# Redesigning a minibinder against a DUF4274 domain-containing protein

The target is a DUF4274 domain-containing protein from Bacillaceae: MQGKDFKFLEKLLSEMDEEKVIAQLSIIQDPFTLHVFAANYNWDNGFNIPFAILENKHCDLGTGLLLFYEGDGYILLVNEKEVLTSENKEWKIFLHTLYKKLMNLDFHSQQIAFDSGLTKVQKFKLQKENPSIEEVFINISQGVEVDTRVL

The binder is an 81-residue minibinder, and its starting sequence is: MSLERRYKIAAGNIEEIIEKYLANALENVPGQEDYELLKSIAKRIKEKKEAGEDVDEVFKELTGEERRALRKALRLYLYGD

Folding the sequences together gives this model.
């Protein structure tokens, strides 16, 4: 289990200067640290930081899945038109970019397990309505479970 | 749907959201921890409303675990199982 630096994460999560946060994110080499940051990100602060996480070359598949579901990617899977007609351009671009990366498993590693929290009925309905849906959106990703709590 | 609109829906409907999530929990095992987190969020929303304070402060202060629990409950409320 890769360790977490809670002091570093607390400082970064509380940093008000977005450019400083993005700069710090760009040099993180530990996928577990990046994952825990992503899990505690406040989405009120927009999509620039989520994009920076995805652009980090050490971003894990589990972190990609976390960002997808926390960014309301489920809507893209069940009601694509709601996303396509949204006036929120950044959200649409973020979701479509991330969807393509997930479809292609375009991530550095698969070391972090992420559970979407979809119910059995939700998974069944999704697969029934989209028989070709990629397993990456349904299954818990490969890896270890990570405690994402930051004190 | 925008995050602001989702939080407005949560603030106005949190009891119904929790009720639907709990009913689904008996069938799909979302866990006791999610329920307790959602109840804590509901309590803080109620306290802010009663104090005449900005309910948005509750959502700004959510932990990652609370955000994930709320997201799962809202997903069920808005889109069903």
């Amino acid at each position: 289990m890769q360790g977490k630096d809670f002091k570093f994460l607390e400082k970064l999560l509380s940093e008000m200067d977005e450019e400083k946060v993005i700069a710090q994110l760009s040099i993180i080499q530990d996928p577990f640290t990046l994952h825990v940051f992503a899990a505690n990100y406040n989405w009120d602060n927009g999509f620039n930081i989520p994009f920076a996480i995805l652009e980090n070359k050490h971003c894990d598949l589990g972190t990609g899945l976390l960002l997808f579901y926390e960014g309301d990617g489920y809507i893209l899977l069940v009601n694509e038109k709601e996303v396509l007609t949204s006036e929120n351009k950044e959200w649409k671009i973020f979701l479509h970019t991330l969807y393509k990366k997930l479809m292609n498993l375009d991530f550095h590693s698969q070391q972090i397990a992420f559970d979407s929290g979809l119910t059995k009925v939700q998974k069944f309905k999704l697969q029934k309505e989209n028989p070709s849906i990629e397993e990456v959106f349904i299954n818990i990703s490969q890896g270890v479970e990570v405690d994402t709590r930051v004190l | 749907m925008s995050l602001e609109r989702r939080y407005k829906i949560a603030a106005g409907n949190i009891e119904e959201i929790i009720e639907k999530y709990l009913a689904n929990a008996l069938e799909n095992v979302p866990g006791q921890e999610d329920y307790e987190l959602l109840k804590s969020i509901a309590k803080r929303i109620k306290e802010k409303k009663e104090a005449g304070e900005d309910v948005d402060e509750v959502f700004k202060e959510l932990t990652g675990e609370e955000r994930r629990a709320l997201r799962k409950a809202l997903r069920l409320y808005l889109y069903g199982d």

Everything said here about structure and binding comes from computational prediction, not from measurement.

The site on the target is rich in acidic residues: Asp44, Glu70, Asp72 and Glu82. Among them sit the aromatic residues Trp43, Tyr69 and Tyr74, and nearby are a loop running from Asp115 to Thr119 and a short stretch at Thr148 and Arg149. The starting binder meets this surface mainly with helix 1, near its N-terminus, and helix 4, near its C-terminus. Each variant below changes the working design, which is replaced only when a variant is predicted to bind better.

## Asn28 to Gly, Arg68 to His, Arg75 to Val

Asn28 sits in a binder loop with no steady target contact. On helix 4, Arg68 hydrogen-bonds to the backbone of the target's Ala39 and to Thr148 and lies against Glu70, while Arg75 rests on Tyr74 and Leu118 and hydrogen-bonds to the backbone of Ser116 and Gly117. What happens when these become Gly, His and Val?

Predicted affinity falls, and the working design is unchanged. The variant's pose is too uncertain for new contacts to be read. One likely factor is that Val has no polar side-chain group to replace Arg75's hydrogen bonds, but the three mutations are not separated.

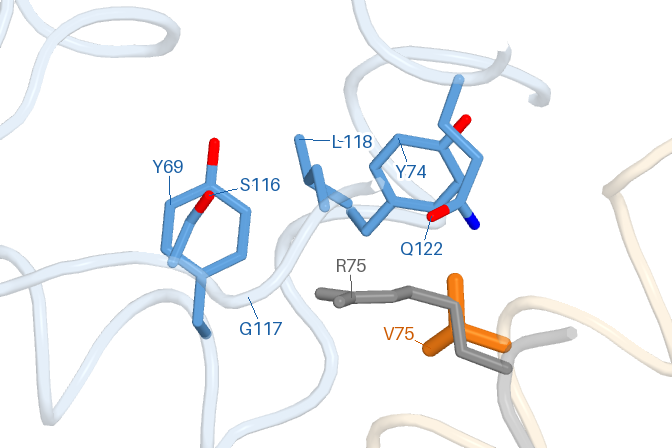
Close-up of Arg75 to Val near the target's Tyr74, Ser116, Gly117 and Leu118, with the old side chain gray, the new one orange and the target's residues blue. In every panel, a dashed line is a polar contact in that particular model; the discussion ignores those that don't recur across predictions.

## Gly64 to Arg, Arg68 to Tyr

Gly64, on helix 4, makes only slight contact with the target's Ala39 and Asn40. Arg68 keeps the contacts just described. How does the design respond to Arg at 64 and Tyr at 68?

It loses ground: predicted affinity falls, and neither mutation is kept. No reliable pose shows where the new side chains go. Tyr has fewer hydrogen-bonding groups than Arg, so it probably cannot replace all that Arg68 does, though Arg64 may also contribute.

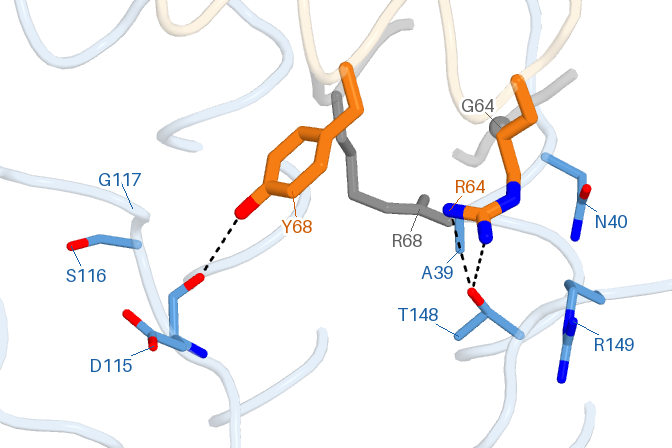
Close-up of Arg68 to Tyr and Gly64 to Arg, with the target's Ala39, Asn40, Thr148 and Arg149 among the residues drawn.

## Arg71 to Ser, Lys72 to Asn

These neighbors are on helix 4. Arg71 lies along the target's Tyr69 and Glu70 and forms a salt bridge with Glu70; Lys72 rests on Gly117. Does the interface need their charges?

In this pairing, predicted affinity falls, so both residues stay as they were. The new contacts cannot be read with confidence. Ser cannot form Arg71's salt bridge, which may matter here, but the pair does not show which mutation is responsible.

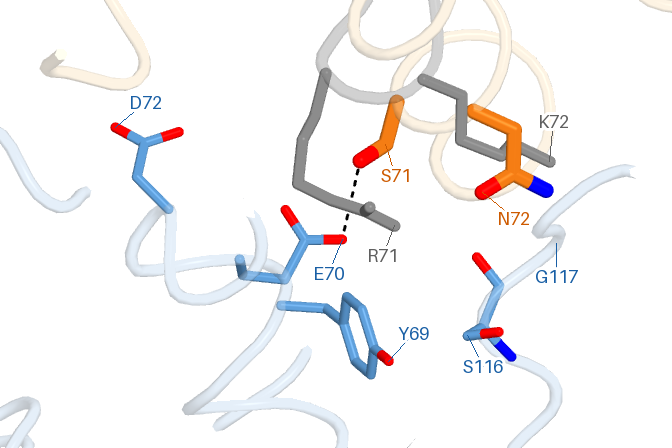
Close-up of Arg71 to Ser and Lys72 to Asn, with the target's Tyr69, Glu70, Ser116 and Gly117 among the residues drawn.

## Arg75 to Tyr, Leu76 to Phe

Arg75 bridges the target's Tyr74 and Leu118 and the backbone of Ser116 and Gly117. Leu76, next to it on helix 4, only grazes Gln122. Would aromatic rings serve better at both positions?

The prediction says no: affinity falls, and the working design stands. Again the pose is unreliable. Tyr lacks Arg's charge and has fewer hydrogen-bonding groups, a plausible handicap at 75, but the effect of Phe76 is not isolated.

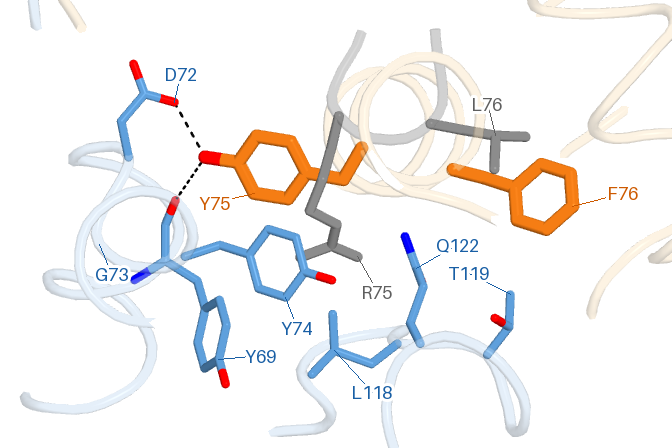
Close-up of Arg75 to Tyr and Leu76 to Phe, with the target's Tyr74, Leu118 and Gln122 among the residues drawn.

## Arg6 to Glu, Lys72 to Pro

Arg6, on helix 1, lies against the target's Asp72 and forms a salt bridge with it. Lys72, on helix 4, rests on Gly117. What follows from Glu at 6 and Pro at 72?

Predicted affinity falls, and both mutations are dropped. The model gives no dependable view of the new interface. Pro is generally a poor fit inside a helix, so it may disturb helix 4, though Glu6 could be equally at fault.

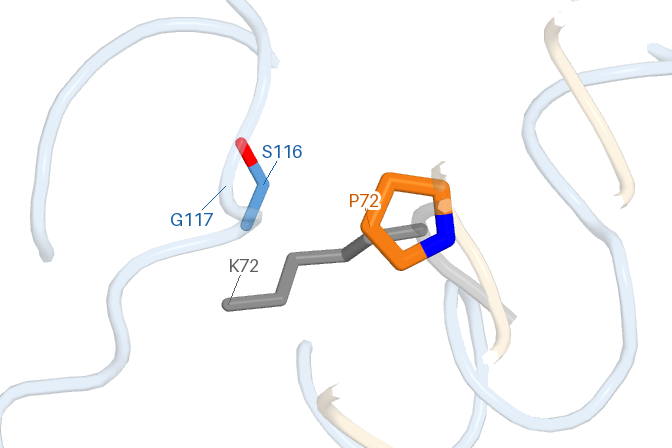
Close-up of Lys72 to Pro near the target's Ser116 and Gly117, with the variant laid onto the earlier design's pose.

## Arg6 to Leu, Tyr7 to Glu, Asn28 to Ile

Arg6 still holds its salt bridge to the target's Asp72. Beside it on helix 1, Tyr7 has a slight contact with Asp44, and Asn28 in the loop has no steady partner. How do a greasy residue at 6, an acid at 7 and a greasy residue at 28 change matters?

Predicted affinity holds about level, so the working design is not replaced. Leu6 still lies against Asp72 but without a salt bridge, Glu7 sits near the like-charged Asp44, and Ile28 just reaches Thr119. Elsewhere, Tyr79 gains contact with Val78, while Arg71 loses its salt bridge to Glu70 and Arg75 its hydrogen bond to Gly117's backbone. The contacts do not explain why these changes balance out.

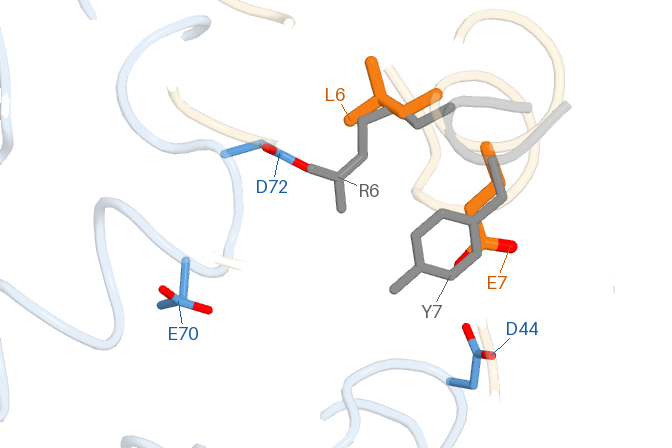
Close-up of Arg6 to Leu and Tyr7 to Glu near the target's Asp44, Glu70 and Asp72.

## Leu3 to Met, Glu65 to Asp, Leu76 to Tyr

Leu3, on helix 1, covers part of the target's Trp43 and Asp44. On helix 4, Glu65 has a salt bridge with Arg149 but also sits near the like-charged Asp147, and Leu76 brushes Gln122. What do these three fairly conservative changes do?

Predicted affinity falls, and none is adopted. The variant's contacts cannot be trusted. A large ring at 76 is common to this variant and the earlier one with Phe, so crowding there is possible, but neither variant tests it alone.

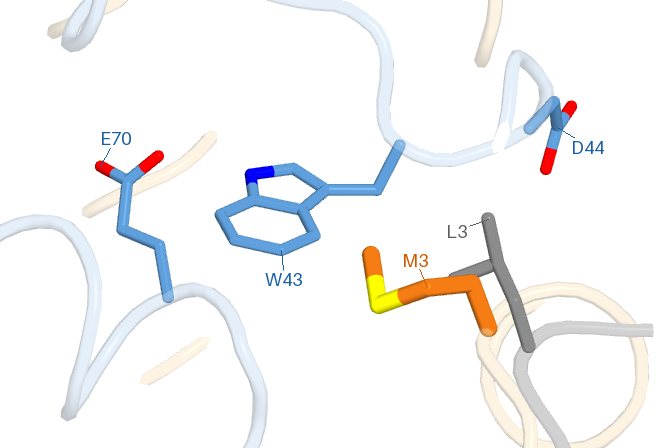
Close-up of Leu3 to Met near the target's Trp43, Asp44 and Glu70.

## Glu65 to Lys, Arg68 to Tyr, Arg71 to Asp

All three positions are on helix 4. Glu65 pairs with the target's Arg149, Arg68 reaches Ala39, Glu70 and Thr148, and Arg71 pairs with Glu70. What if the charge flips at 65 and 71 while 68 becomes Tyr?

Predicted affinity falls, and the working design remains. The pose is not clear enough to show new contacts. The likeliest problem is charge: Lys65 would face Arg149, and Asp71 would face Glu70, replacing attraction with repulsion.

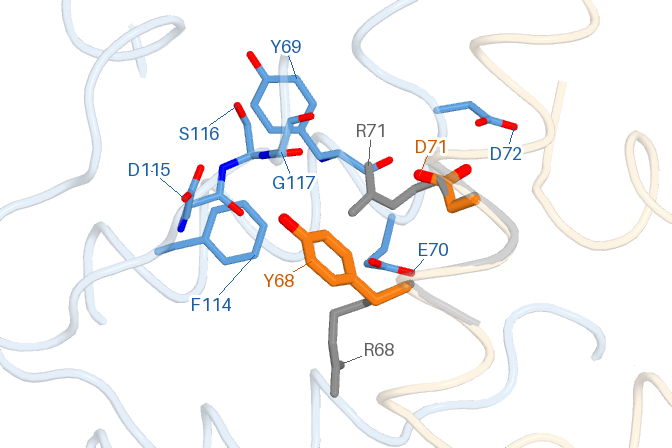
Close-up of Arg68 to Tyr and Arg71 to Asp, with the target's Tyr69, Glu70 and Asp72 among the residues drawn and the variant laid onto the earlier design's pose.

## Leu3 to Ala

Here a single mutation is tested by itself. Leu3 lies against the target's Trp43 and Asp44. Does trimming it to Ala cost the design anything?

On the contrary, predicted affinity rises, and Ala3 joins the working design. It has only a faint contact with Asp44. Met1 gives up its backbone hydrogen bond to Glu82 but now rests on Ile75, and Glu65 is no longer close to Asp147. A plausible reading is that greasy Leu was a poor partner for charged Asp44.

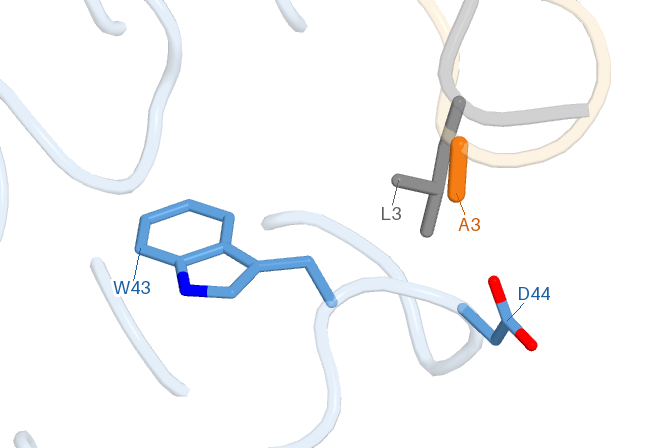
Close-up of Leu3 to Ala near the target's Trp43 and Asp44.

## Arg6 to Glu, Glu65 to Leu, Arg67 to Asn, Arg71 to Tyr

In the new working design, Arg6 pairs with the target's Asp72 and Glu65 with Arg149. Arg67, on helix 4, rests on Asn42 and hydrogen-bonds to Asn40's backbone. Arg71 has salt bridges to both Glu70 and Asp72 and a hydrogen bond to Glu70's backbone. Can the interface absorb changes at all four?

It cannot, by this prediction: affinity falls sharply, and all four are rejected. No dependable pose emerges. Every mutation removes or reverses a charge, so the salt bridges at 6, 65 and 71 cannot form, which probably explains much of the loss.

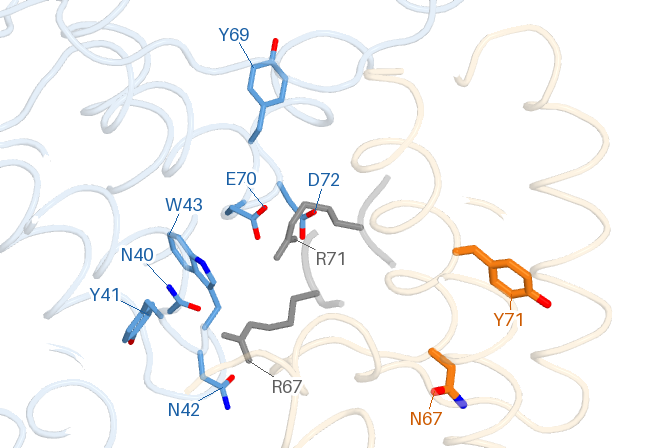
Close-up of Arg71 to Tyr and Arg67 to Asn, with the target's Asn40, Asn42, Glu70 and Asp72 among the residues drawn and the variant laid onto the earlier design's pose.

## Arg6 to Lys, Gly80 to Ala

Arg6 forms a salt bridge with the target's Asp72, and Lys would keep the positive charge. Gly80, in the C-terminal loop, has a slight contact with Gln122. Is this gentle pair an improvement?

Predicted affinity falls, and the working design keeps Arg6 and Gly80. Yet Lys6 retains the salt bridge, and Ala80 lies more fully against Gln122. What disappears is contact at the chain ends, between Met1 and Ile75 and between Asp81 and Val121. Those losses may contribute, but the contacts do not settle the matter.

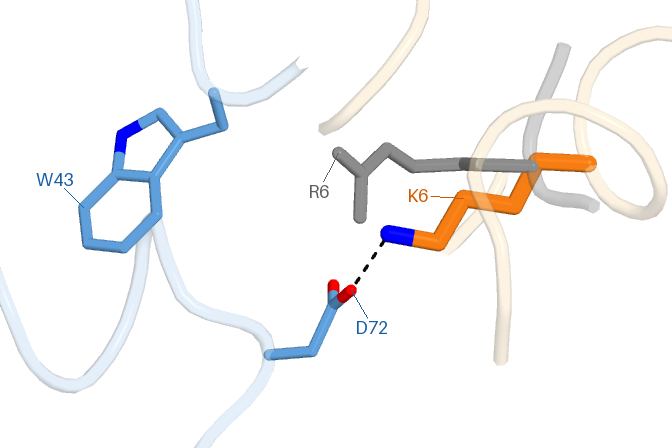
Close-up of Arg6 to Lys near the target's Trp43 and Asp72.

## Arg5 to Ala, Arg6 to Asn, Arg71 to Glu, Arg75 to Ala

Arg5, on helix 1, lightly touches the target's Glu82. Arg6 pairs with Asp72, Arg71 with Glu70 and Asp72, and Arg75 holds Tyr74, Leu118 and the backbone of Ser116 and Gly117. What is left when all four Arg residues go?

Very little: predicted affinity falls by a large margin, and nothing is carried forward. The new pose is unreliable. Removing four positive charges from an acidic site, and making one negative, is the likely cause, though the share of each is unknown.

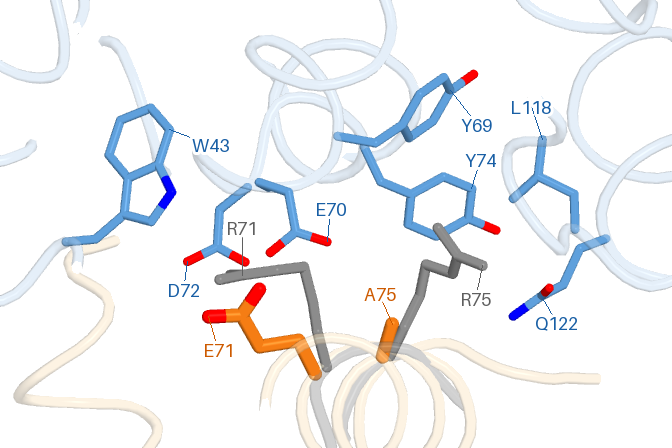
Close-up of Arg75 to Ala and Arg71 to Glu, with the target's Glu70, Asp72, Tyr74 and Leu118 among the residues drawn and the variant laid onto the earlier design's pose.

## Glu65 to Asp, Lys72 to Arg

Glu65 pairs with the target's Arg149, and Lys72 makes light contact with Ser116 and Gly117. Both mutations preserve charge. Does the change of shape matter?

Predicted affinity rises, and the working design now carries Asp65 and Arg72. Asp65 exchanges its salt bridge for a hydrogen bond to Thr148, while Arg72 lightly touches Asp115 as well as Ser116 and Gly117. Pro30, at helix 2, gains contact with Asp115 and Gly117, although Met1 loses Ile75 and Asp81 loses Val121. Arg72's positive charge near Asp115 may help, but the two mutations arrive together.

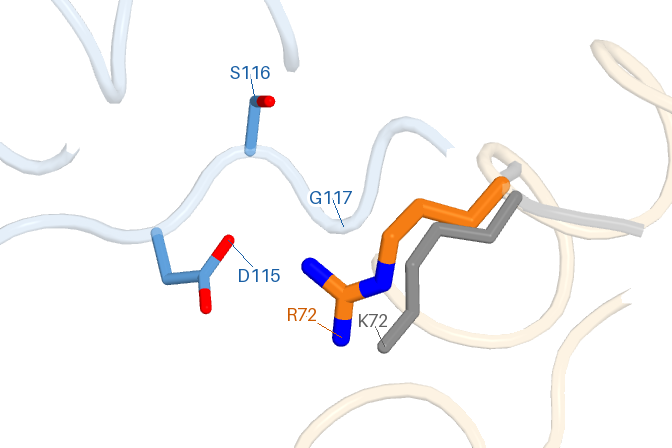
Close-up of Lys72 to Arg near the target's Asp115, Ser116 and Gly117.

## Tyr7 to Lys, Glu27 to Asp, Arg71 to Ser

Tyr7 lies against the target's Asp44 and hydrogen-bonds to it. Glu27, in a loop, touches Thr119 and Lys120 and hydrogen-bonds to Lys120's backbone. Arg71 has its salt bridges to Glu70 and Asp72. Does a new charge at 7 make up for one lost at 71?

The combination works in the model: predicted affinity rises, and all three mutations are kept. Lys7 forms a salt bridge with Asp44, Asp27 still rests on Lys120, and Ser71 only skims Tyr69 and Glu70. The opposite charges of Lys7 and Asp44 offer a reasonable explanation. Ser71 also appeared in a weaker variant, so its effect seems to depend on its company.

## Ala3 to Arg, Arg6 to Lys

Ala3 has a faint contact with the target's Asp44, and Arg6 pairs with Asp72. Lys6 has been tried before, alongside Ala80. How does it fare with Arg at 3?

This time predicted affinity rises, and both mutations enter the working design. Arg3 lies against Trp43, Lys6 keeps the salt bridge to Asp72, and Met1 regains its backbone hydrogen bond to Glu82. Arg3's longer side chain probably helps by reaching Trp43, which Ala does not touch, but its effect is not isolated.

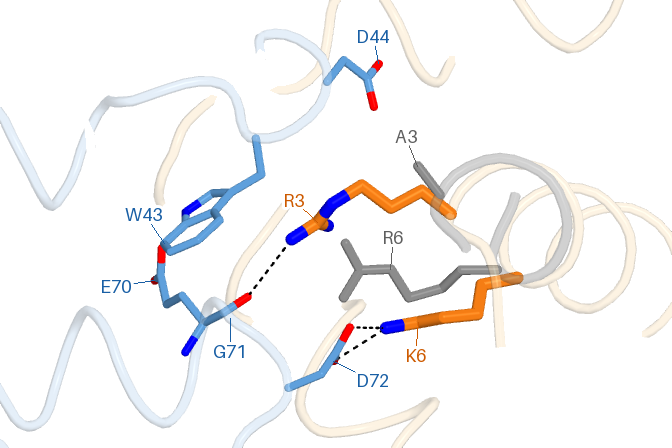
Close-up of Ala3 to Arg and Arg6 to Lys, with the target's Trp43, Asp44 and Asp72 among the residues drawn.

## Asn28 to Ile, Val29 to Ser

These loop residues are at the margin of the interface. Asn28 lightly touches the target's Gly117, Leu118 and Thr119; Val29 has no steady contact. Is there anything to gain here?

Predicted affinity stays about the same, so the working design keeps Asn28 and Val29. Neither new residue holds a steady target contact. With such light contacts at stake, a small effect is unsurprising.

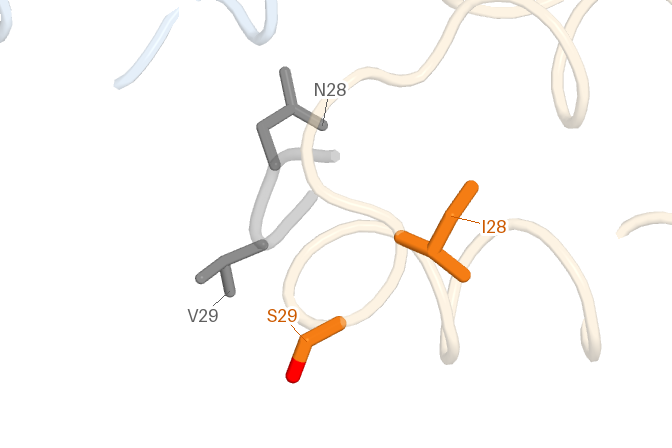
Close-up of Asn28 to Ile and Val29 to Ser, with the old binder laid onto the new pose and no target residue close enough to be drawn.

## Gly12 to Glu, Val29 to Ser, Ser40 to Asp, Ile41 to Val

Gly12 is on helix 1, Val29 in the loop, and Ser40 and Ile41 on helix 2. None has a steady target contact. Can mutations away from the interface alter the prediction?

They can: predicted affinity rises, and all four are carried forward. Only Ser29 comes near the target, with a slight touch on Asp115; the others still contact nothing. The contacts do not explain the gain, nor show which mutation brings it.

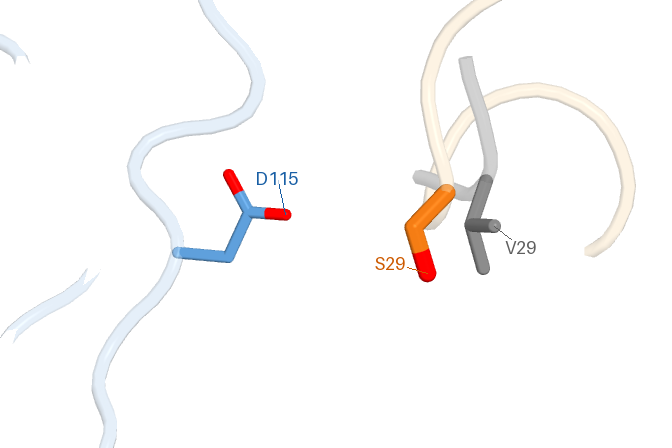
Close-up of Val29 to Ser near the target's Asp115.

## Ala25 to Ser, Arg67 to Glu, Leu76 to Ile, Tyr79 to Ala

Ala25, in a loop, lightly touches the target's Thr119. On helix 4, Arg67 lies against Asn42, Leu76 now rests on Gln122, and Tyr79 covers Tyr74, Ile75 and Glu82 while hydrogen-bonding to Glu82. How much depends on these side chains?

A great deal, it seems, since predicted affinity falls sharply and the working design is untouched. The model settles on no trustworthy pose. Ala79 has neither Tyr's ring nor its hydroxyl, a likely source of loss, though the other mutations may add to it.

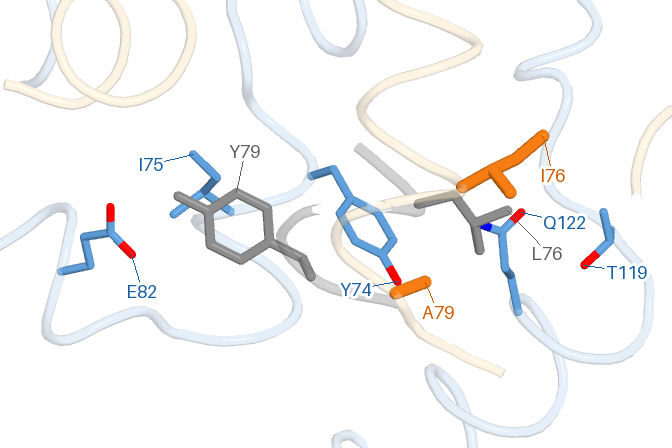
Close-up of Tyr79 to Ala and Leu76 to Ile, with the target's Tyr74, Ile75, Glu82 and Gln122 among the residues drawn.

## Lys7 to Glu, Arg67 to Phe

Lys7 has its salt bridge with the target's Asp44, and Arg67 rests on Asn42. What if the first turns acidic and the second aromatic?

Predicted affinity falls sharply, and both are refused. Neither Glu7 nor Phe67 keeps a steady contact, and Met1 loses its backbone hydrogen bond to Glu82. Arg68 gains a salt bridge with Glu70 and Arg72 rests on Gly117, but these do not compensate. Glu7 would repel Asp44 where Lys7 attracted it, a probable part of the loss.

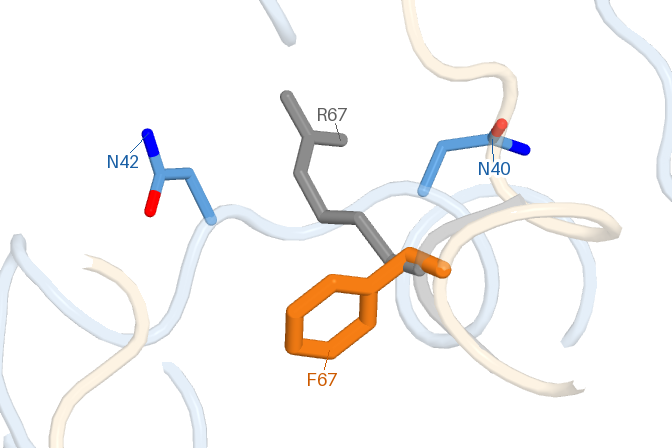
Close-up of Arg67 to Phe near the target's Asn40 and Asn42.

## The final design

The best design is therefore the one that gained Glu12, Ser29, Asp40 and Val41, on top of the mutations kept before them. Its predicted affinity is far above that of the starting design, and its modelled interface is confident. Its sequence is: MSRERKKKIAAENIEEIIEKYLANALDNSPGQEDYELLKDVAKRIKEKKEAGEDVDEVFKELTGDERRALSRALRLYLYGD

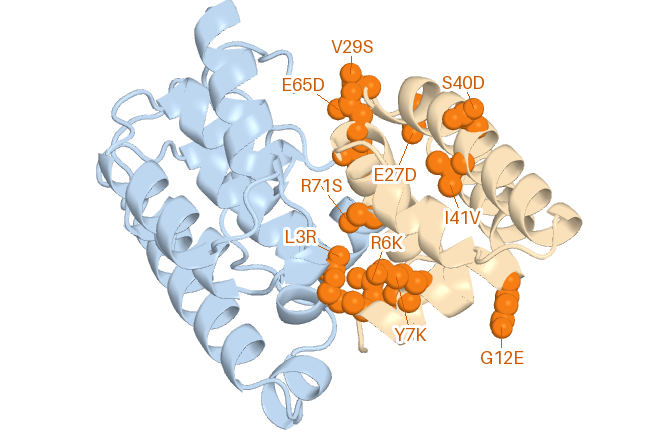
The whole final complex, with the target pale blue, the binder pale orange and the side chains that differ from the start shown as orange spheres.

## What this target wants from a binder

The predictions favor positive charge on helix 1, facing the target's acidic patch. In the final model, Arg3 lies against Trp43 and pairs with Asp44, Lys7 also pairs with Asp44, and Lys6 pairs with Asp72. At position 3, Ala alone improves on Leu, and Arg does better still in company with Lys6. Lys6 itself fares well or badly depending on its partners. Acidic residues look unwise at 6 and, once Lys7 is in place, at 7.

On helix 4, the predictions favor keeping Arg67 against Asn42, Arg68 across Ala39, Glu70 and Thr148, and Arg75 across Tyr74, Leu118 and the backbone of Ser116 and Gly117. Every variant that replaces one of them falls, though always with other mutations present. Leu76, against Gln122, and Tyr79, over Tyr74, Ile75 and Glu82, follow the same pattern with the same doubt.

Other helix 4 positions depend more on context. Asp65 and Arg72 succeed together, yet Asp65 falls in another combination. Lys or Leu at 65, and Asn or Pro at 72, appear only in weaker variants. Ser71 is acceptable once Lys7 and Asp27 accompany it, while Asp, Glu and Tyr at 71 appear only in falling variants.

The broad advice is to match the acidic patch with Arg or Lys, to keep long polar side chains where they reach the loop backbone, and to avoid placing acids opposite acids. Positions away from the interface deserve attention too, since a group of mutations almost wholly outside it raises predicted affinity for reasons the contacts do not reveal.